The target is three-finger toxin 3 from Colubroidea: MKTLLLILGVVAFVYLEPGYTTNCFTCTTWTLSCREFEKCPPDKGTCFKRWNSTGIAIRRRYTRGCAAACPNPVGNEKVFCCVTDNCNK

The starting binder is an antibody Fv: VH: QVQLVQSGAEVKKPGSSVKVSCKASGGTFSRYGVSWVRQAPGQGLEWMGWILPFNGIINYAQKFQGRVIITADESSNTAYMELNSLKSEDTAVYYCAKDKDGGIYYSNGDIEIVLDIWGQGTMVTVSS VL: DIVLTQTPLSLPVSLGDQASISCRSSQSLLNDFGNNLLHWYLQKPGQSPKLLIYKASNRFSGVPDRFSGSGSGTDFTLKISRVEAEDLGVYFCSQGGLKGLATFGAGTKLELK

The two are predicted to dock like this:
Amino acid sequence: MKTLLLILGVVAFVYLEPGYTTNCFTCTTWTLSCREFEKCPPDKGTCFKRWNSTGIAIRRRYTRGCAAACPNPVGNEKVFCCVTDNCNK
Amino acid sequence: QVQLVQSGAEVKKPGSSVKVSCKASGGTFSRYGVSWVRQAPGQGLEWMGWILPFNGIINYAQKFQGRVIITADESSNTAYMELNSLKSEDTAVYYCAKDKDGGIYYSNGDIEIVLDIWGQGTMVTVSS
Amino acid sequence: DIVLTQTPLSLPVSLGDQASISCRSSQSLLNDFGNNLLHWYLQKPGQSPKLLIYKASNRFSGVPDRFSGSGSGTDFTLKISRVEAEDLGVYFCSQGGLKGLATFGAGTKLELK
Repeated sequence: MKTLLLILGVVAFVYLEPGYTTNCFTCTTWTLSCREFEKCPPDKGTCFKRWNSTGIAIRRRYTRGCAAACPNPVGNEKVFCCVTDNCNK
Repeated sequence: QVQLVQSGAEVKKPGSSVKVSCKASGGTFSRYGVSWVRQAPGQGLEWMGWILPFNGIINYAQKFQGRVIITADESSNTAYMELNSLKSEDTAVYYCAKDKDGGIYYSNGDIEIVLDIWGQGTMVTVSS
Repeated sequence: DIVLTQTPLSLPVSLGDQASISCRSSQSLLNDFGNNLLHWYLQKPGQSPKLLIYKASNRFSGVPDRFSGSGSGTDFTLKISRVEAEDLGVYFCSQGGLKGLATFGAGTKLELK
């Protein structure tokens, strides 16, 4: 009885893949040139890029990072989200 | 290259349900959106719904809301589409298809559905 | 409920002809992020659909440069500069992603005269 439970436990553990993490860019820049990134915590696997979309701005300041879910925009902000490595450059 | 392989053809009676599987091989699909699209004989394409397995977001076409259940199992690299309360007009080839780029979505609810890899299709025939 | 109207529904051609297919949307497909969420697919007889053009004008990898897409907002066009036998089939436009949904046009059958 206990031996069968251990065998089932081992089989279940073998089929549980290791946690998958996402690499996201983390720069805050006025350019599209971003080289800073991190391996996000497993519970923050969504990459984001956010910027203010005021109508007179000809330069955009992009804030990037990891999140648990796509952040809600604040004010006139736009938020782009993606879930593959380095997708938020 | 990723391939999508679907379950075999099915013959069903009216009022029953069908569950079609779509297994990815040659790569993982969990970070890519998966759509289900059907095509009745001699007809055009009809989008049914979409899932992003990574975060579990699911969208259904209004016509199928309440009849279709789209799921994914990341451990088996497989997506599923279940269509309930089948009618003869549900006779069609059912396709799964993967988004070209990993799940791209925006804070206003927009996503990008650009289907670059398609399964071979599963014929579902509903007859008495 | 975005409706895509394709014209023509049938397009007879001779090999080497230029072909032009229109897709008109009931609503603008230009999203707030500057993308036209309009895509083109080809379905050859007995095959699954294949991606040709995404976001109005971007040619998918491996698609010959005789295919081009244009348009913005509500009016879009797919052009084939010189039709080859392998181009025959049914062409679908698709709106893919506005408000998390997708739709297809009815299709245009490109066929020999």

The site centres on the toxin strand running from Lys78 to Cys82 and the loop residues around it. In the starting model, CDR-H3 lies along this stretch, with backbone hydrogen bonds to toxin Val79, Cys81 and Val83. Heavy-chain Arg31, Leu52 and Phe54 gather around toxin Val83, while light-chain Phe33 rests against toxin Trp51 and Lys78. Numbering is sequential along each chain, so it won't match standard antibody schemes.

All structures and binding effects here are computed, and nothing has been measured. Each mutant is built on, and compared with, the best design so far, which I call the incumbent.

The first mutant is heavy-chain Tyr105→Val/Tyr106→Ser/Glu112→Met. Tyr105 lies against toxin Cys70 and Cys81 and pairs with the Cys81 backbone, Tyr106 leans on toxin Phe80, and Glu112 has no stable partner. The calculation strongly disfavors the combination. It yields no reliable bound structure, so there are no new contacts to inspect. Shrinking two neighbouring aromatics may remove too much surface, but the three effects can't be separated.

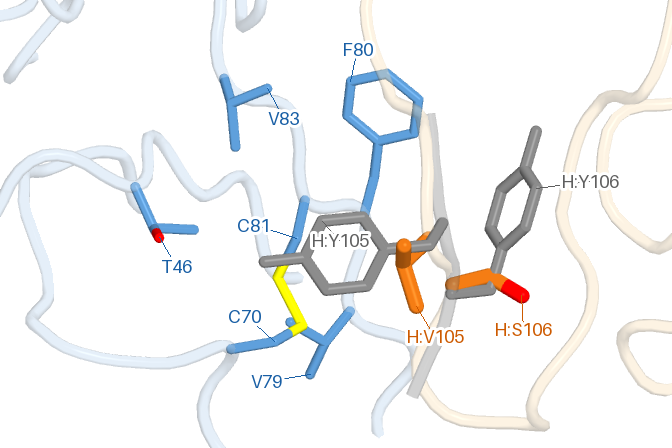
Heavy-chain Tyr105→Val/Tyr106→Ser near toxin Cys70, Phe80 and Cys81, with old side chains gray, new ones orange and toxin residues blue. Here and below, any dashes link polar atoms that lie close in one sampled model; only those that persist from model to model count as bonds in the text.

Next is heavy-chain Arg31→His. The arginine contacts toxin Tyr20, Val83 and Thr84, and hydrogen-bonds to Thr22 and the Val83 backbone. This mutation is predicted to diminish binding. Histidine keeps the Tyr20 contact and the bond to Val83, but loses the Thr22 bond and the packing against Val83 and Thr84. It is probably too short to span everything arginine reaches.

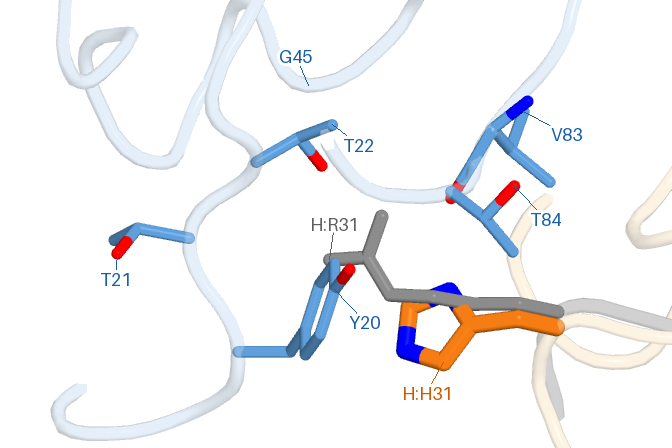
Heavy-chain Arg31→His with toxin Tyr20, Thr22, Val83 and Thr84.

Heavy-chain Leu52→Thr/Tyr105→Val/Tyr106→Ser combines the same tyrosine replacements with a change at Leu52, which touches toxin Val83. The tyrosines, as before, cover toxin Cys70, Cys81 and Phe80. Predicted binding falls sharply, and again the model can't place the antibody with confidence. The shared Val105/Ser106 pair is the natural suspect, though Thr52 could contribute.

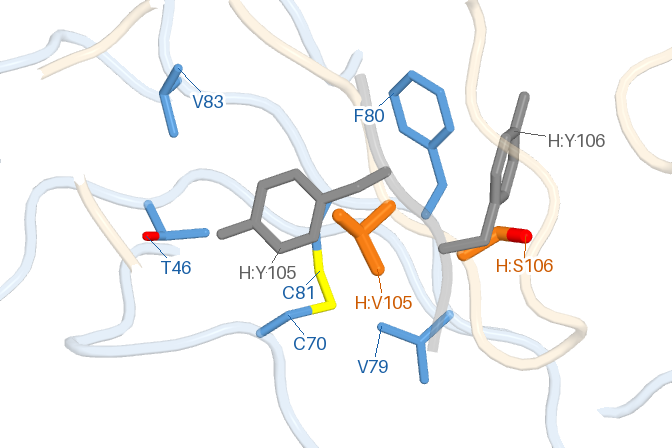
Heavy-chain Tyr105→Val/Tyr106→Ser beside toxin Cys70, Val79, Phe80 and Cys81.

Now take heavy-chain Phe54→Tyr/Gly102→Asn/Tyr106→Ile. Phe54 sits against toxin Gly45 and Val83, Gly102 grazes toxin Thr84, and Tyr106 contacts toxin Phe80. This set is heavily disfavored by the calculation, with no dependable complex to examine. Losing glycine's flexibility or the ring at 106 could unsettle CDR-H3, but neither change is isolated.

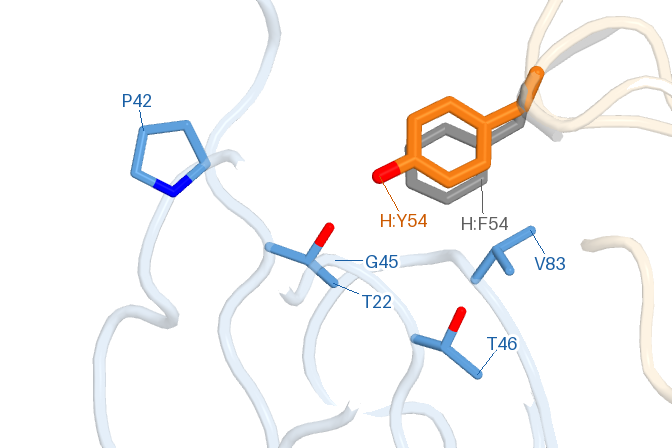
Heavy-chain Phe54→Tyr near toxin Gly45, Thr46 and Val83.

Heavy-chain Tyr105→Met replaces only the ring that lies on toxin Cys70 and Cys81, at the position paired with the Cys81 backbone. It is predicted to boost binding and becomes the incumbent. Methionine keeps both the packing and the backbone bond with Cys81, while giving up Cys70.

Its heavy-chain neighbours adjust too. Tyr32 meets toxin Thr84, the backbone bond to toxin Val83 passes from Gly103 to Gly102, and Ser107 adds a hydrogen bond to the toxin's Val79 backbone. A flexible hydrophobic side chain may let the whole loop settle more comfortably.

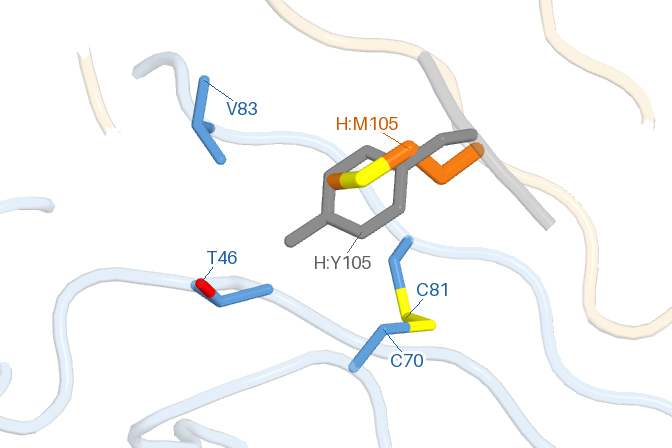
Heavy-chain Tyr105→Met with toxin Cys70, Cys81 and Val83.

With Met105 in place, heavy-chain Tyr32→Trp enlarges the ring that touches toxin Thr84. The calculation disfavors it. Tryptophan finds no lasting contact with the toxin, perhaps because the broader ring can't sit where tyrosine does.

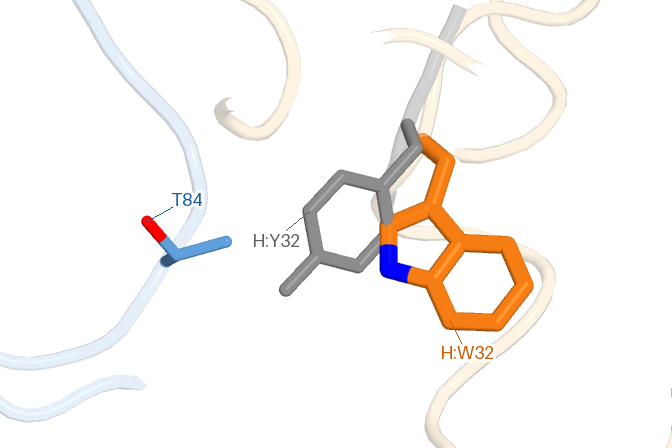
Heavy-chain Tyr32→Trp beside toxin Thr84.

Heavy-chain Ser107→Ile alters a residue that nestles against toxin Pro73 and Val79 and hydrogen-bonds to the Val79 backbone. The result is a large predicted loss of binding, and no trustworthy bound arrangement emerges. Isoleucine has no hydroxyl to offer, and its branched bulk plausibly crowds a spot where the two backbones approach closely.

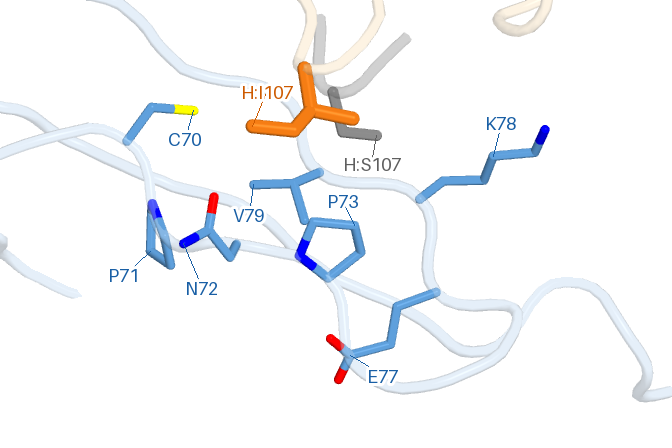
Heavy-chain Ser107→Ile among toxin Pro73, Lys78 and Val79.

Over in CDR-L1, light-chain Gly34→Glu puts a side chain where there is no regular contact with the toxin. This mutant is favored by the calculation and takes over as incumbent. The glutamate forms a salt bridge with toxin Arg60. The likely benefit is that it reaches a positive charge at the edge of the site without sacrificing an existing contact.

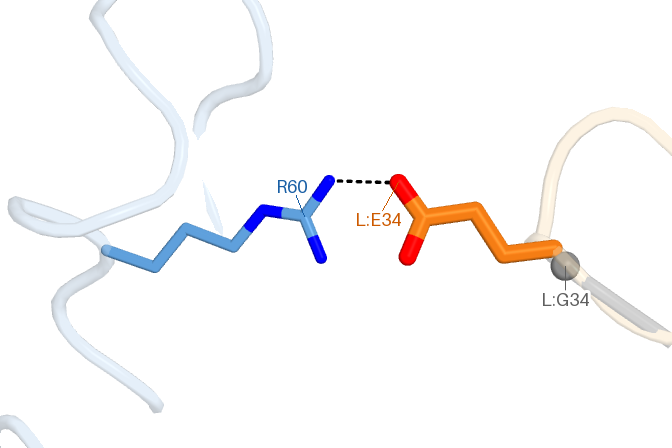
Light-chain Gly34→Glu and toxin Arg60.

On that background comes heavy-chain Phe54→Arg/Ile104→Val/Tyr106→Trp. Phe54 covers toxin Gly45 and Val83, while Ile104 and Tyr106 both touch toxin Phe80. Together the mutations are predicted to diminish binding greatly, and the model settles on no convincing complex. A charge beside the hydrophobic Val83 or a reshaped Phe80 contact could each be responsible.

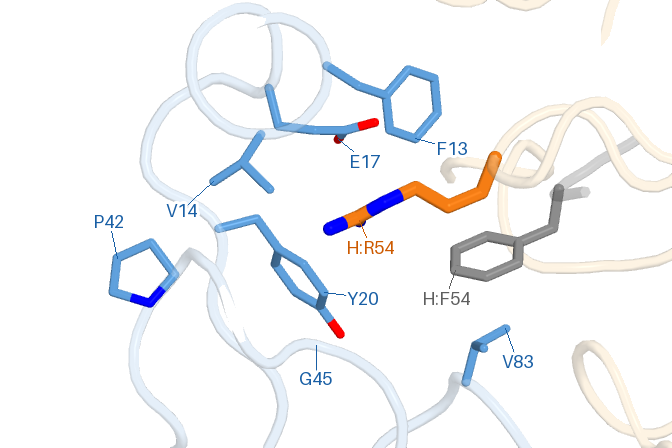
Heavy-chain Phe54→Arg near toxin Tyr20, Gly45 and Val83.

Heavy-chain Phe54→Tyr by itself adds a hydroxyl to the ring on toxin Gly45 and Val83. Predicted binding is essentially unchanged, so the incumbent stays. Tyrosine makes the same contacts, and its hydroxyl gains no partner on the toxin. This suggests the earlier triple containing Tyr54 suffered mainly from its CDR-H3 mutations.

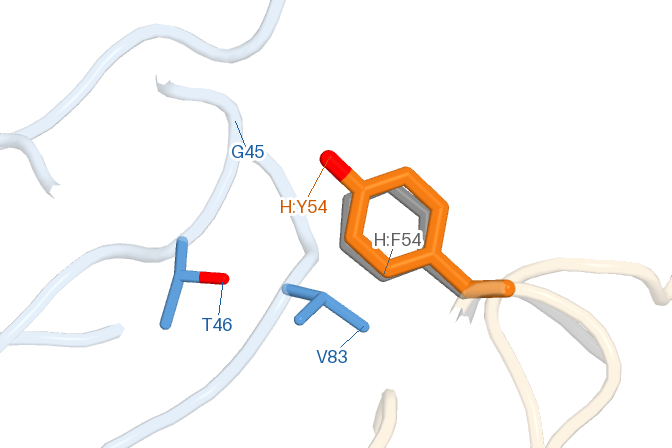
Heavy-chain Phe54→Tyr with toxin Gly45, Thr46 and Val83.

Then there is heavy-chain Tyr32→Arg/Ile104→Trp/Tyr106→Lys. Going in, Tyr32 touches toxin Thr84, and Ile104 and Tyr106 share toxin Phe80. The calculation favors this trio, making it the new incumbent.

Arg32 only brushes Thr84, but CDR-H3 is rearranged. Heavy-chain Trp104 spreads over toxin Cys70, Cys81, Cys82 and Val83, and takes over the Cys81 backbone bond from heavy-chain Met105. Heavy-chain Lys106 runs along toxin Cys70, Asn72, Pro73 and Val79, pairing with the Val79 backbone. Met105 now faces toxin Trp51 and Lys78. Elsewhere in the heavy chain, Gly102 loses its bond to toxin Val83, and Leu52 regains contact with that residue.

In effect, the loop has slid by one residue along the toxin strand. Side chains in a strand point to alternating faces, so 104 and 106 now lie on the Cys70 side and 105 on the Trp51 side. That probably gives a fuller fit, although this mutant alone can't apportion the credit.

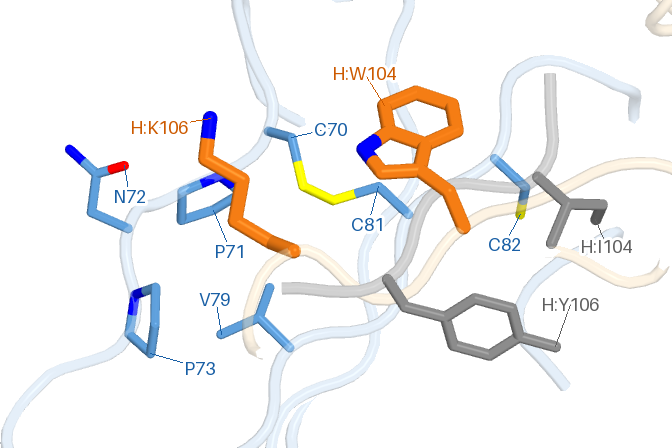
Heavy-chain Ile104→Trp/Tyr106→Lys with toxin Cys70, Asn72, Pro73, Val79, Cys81 and Cys82.

Heavy-chain Phe54→Tyr returns in this new setting, where the phenylalanine contacts just toxin Val83. The calculation is again indifferent, and Phe54 stays. Tyrosine preserves the Val83 contact, so the ring seems to supply what is needed with or without a hydroxyl.

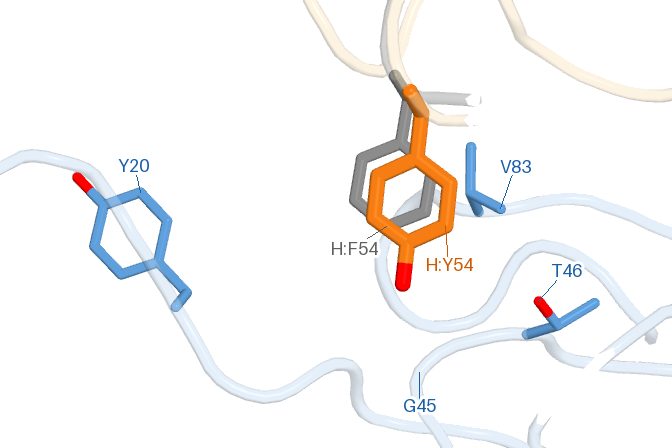
Heavy-chain Phe54→Tyr near toxin Tyr20, Gly45 and Val83.

Heavy-chain Trp104→Ile restores the original residue in place of the indole covering toxin Cys70, Cys81, Cys82 and Val83. This is predicted to diminish binding severely. The backbone bond to Cys81 survives, but all of that packing goes. With the loop in its shifted position, backbone pairing is apparently not enough, and the broad tryptophan ring matters in its own right.

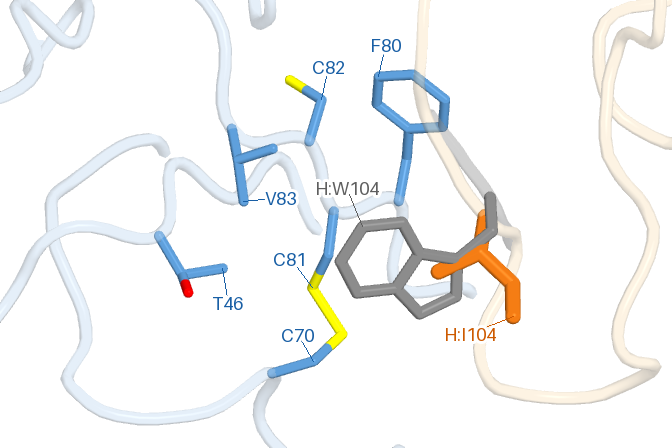
Heavy-chain Trp104→Ile with toxin Cys70, Cys81, Cys82 and Val83.

Heavy-chain Lys106→Ile swaps out the long side chain lying along toxin Cys70, Asn72, Pro73 and Val79. The calculation comes down strongly against it. Isoleucine keeps most of those contacts and the Val79 backbone bond, but misses Asn72, and heavy-chain Met105 loses its contact with toxin Val79. These modest changes don't fully explain so large a drop. Lysine's reach, flexibility or charge may all play a part.

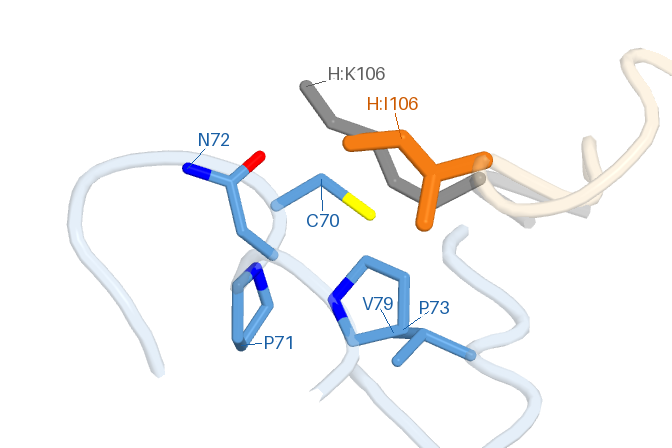
Heavy-chain Lys106→Ile beside toxin Cys70, Asn72, Pro73 and Val79.

In CDR-H2, heavy-chain Ile57→Thr changes a residue with no consistent toxin contact. It makes no appreciable difference to predicted binding and isn't carried forward. Threonine doesn't engage the toxin either, as you would expect for a position outside the interface.

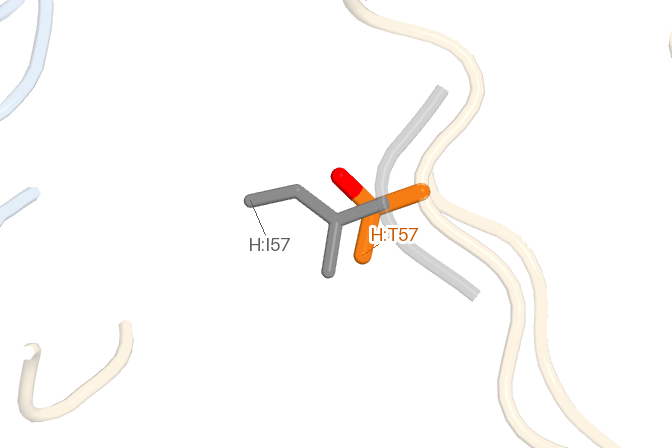
Heavy-chain Ile57→Thr, with no toxin residue close enough to be drawn.

Consider heavy-chain Ser30→Arg/Phe54→Tyr/Met105→Val. Ser30 skims toxin Thr84, Phe54 rests on toxin Val83, and Met105 contacts toxin Trp51, Lys78, Val79 and Phe80. The mutant comes out about level in the calculation, leaving the incumbent in place.

Arg30 only grazes toxin Glu17, Tyr54 keeps Val83, and Val105 makes faint contact with Val79 and Phe80. Heavy-chain Leu52 and Lys106 lose their packing on toxin Val83 and Val79, respectively. In exchange, Lys106 hydrogen-bonds to the toxin's Cys70 backbone, heavy-chain Glu112 meets toxin Phe80, and the light-chain Asp32 backbone bonds to toxin Trp51. Gains and losses seem to cancel, so valine at 105 is tolerable in this context.

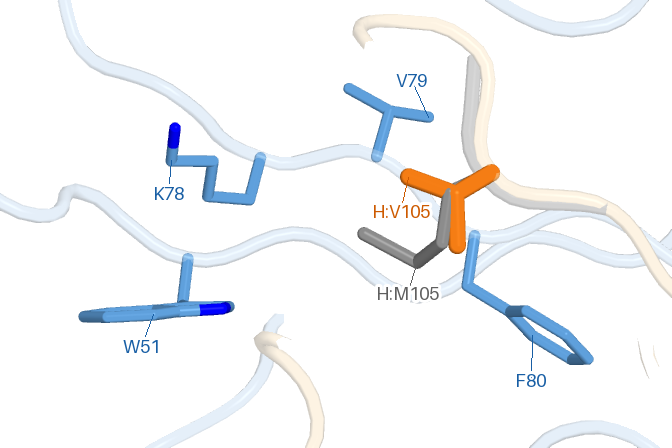
Heavy-chain Met105→Val with toxin Trp51, Lys78, Val79 and Phe80.

Another mutant pairs heavy-chain Lys106→Gln with light-chain Asp32→Val/Phe33→Trp. Lys106 lies along toxin Cys70, Asn72, Pro73 and Val79. Asp32 forms a salt bridge with toxin Lys78 and bonds through its backbone to toxin Arg60, while Phe33 touches toxin Lys49, Trp51 and Phe80. The combination is predicted to diminish binding.

Gln106 retains most of lysine's contacts and hydrogen-bonds to Asn72. Val32 still touches Lys78 but loses the salt bridge and the Arg60 bond, and Trp33 loses Lys49. The missing charge pair is a plausible cause, though no single mutation confirms it.

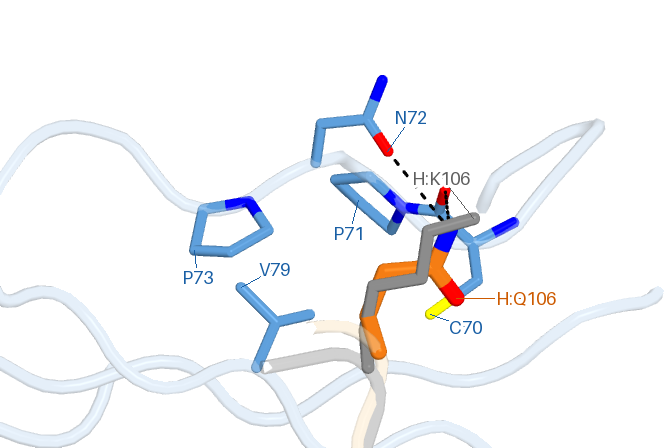
Heavy-chain Lys106→Gln near toxin Cys70, Asn72, Pro73 and Val79.

The best design overall carries heavy-chain Tyr32→Arg/Ile104→Trp/Tyr105→Met/Tyr106→Lys and light-chain Gly34→Glu. It is predicted to bind far better than the starting antibody, with a confidently modelled interface.

Its sequence is: VH: QVQLVQSGAEVKKPGSSVKVSCKASGGTFSRRGVSWVRQAPGQGLEWMGWILPFNGIINYAQKFQGRVIITADESSNTAYMELNSLKSEDTAVYYCAKDKDGGWMKSNGDIEIVLDIWGQGTMVTVSS VL: DIVLTQTPLSLPVSLGDQASISCRSSQSLLNDFENNLLHWYLQKPGQSPKLLIYKASNRFSGVPDRFSGSGSGTDFTLKISRVEAEDLGVYFCSQGGLKGLATFGAGTKLELK

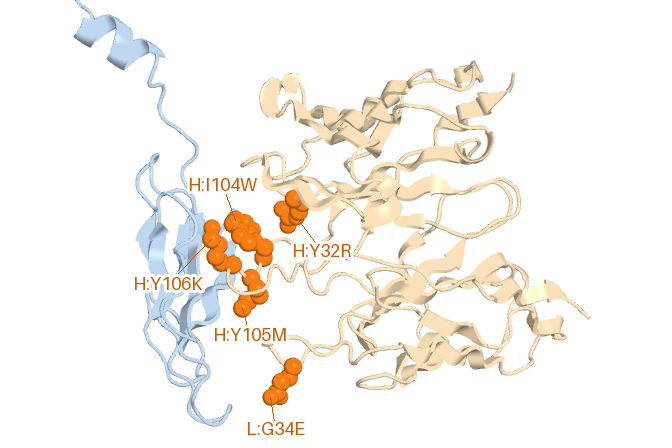
The final complex, with the toxin pale blue, the antibody pale orange and the side chains that differ from the start as orange spheres.

For this toxin, the predictions favor a CDR-H3 that pairs with the backbone at toxin Val79 and Cys81 and covers both faces of that strand. The clearest side-chain preferences are heavy-chain Trp104, a broad aromatic over the toxin's cysteines and Val83, and heavy-chain Lys106, long and flexible enough to reach toxin Asn72. Between them, methionine at 105 suits the Trp51 and Phe80 face, with some latitude. Serine is preferred to a bulky hydrophobe at 107, although that comparison predates the loop's shift.

Around this core, the calculation favors heavy-chain Arg31 reaching toxin Thr22, and accepts phenylalanine or tyrosine at heavy-chain 54 against toxin Val83. On the light chain, it supports keeping Phe33 against toxin Trp51 and Phe80, and acidic residues at 32 and 34 near toxin Lys78 and Arg60. The Glu34 salt bridge, however, is not among the steady contacts of the final model.

The changes to avoid, on these predictions, are isoleucine at heavy-chain 104 or 106 in the shifted loop, isoleucine at 107, histidine at 31, tryptophan at 32, and replacing the starting tyrosines at 105 and 106 with small residues together.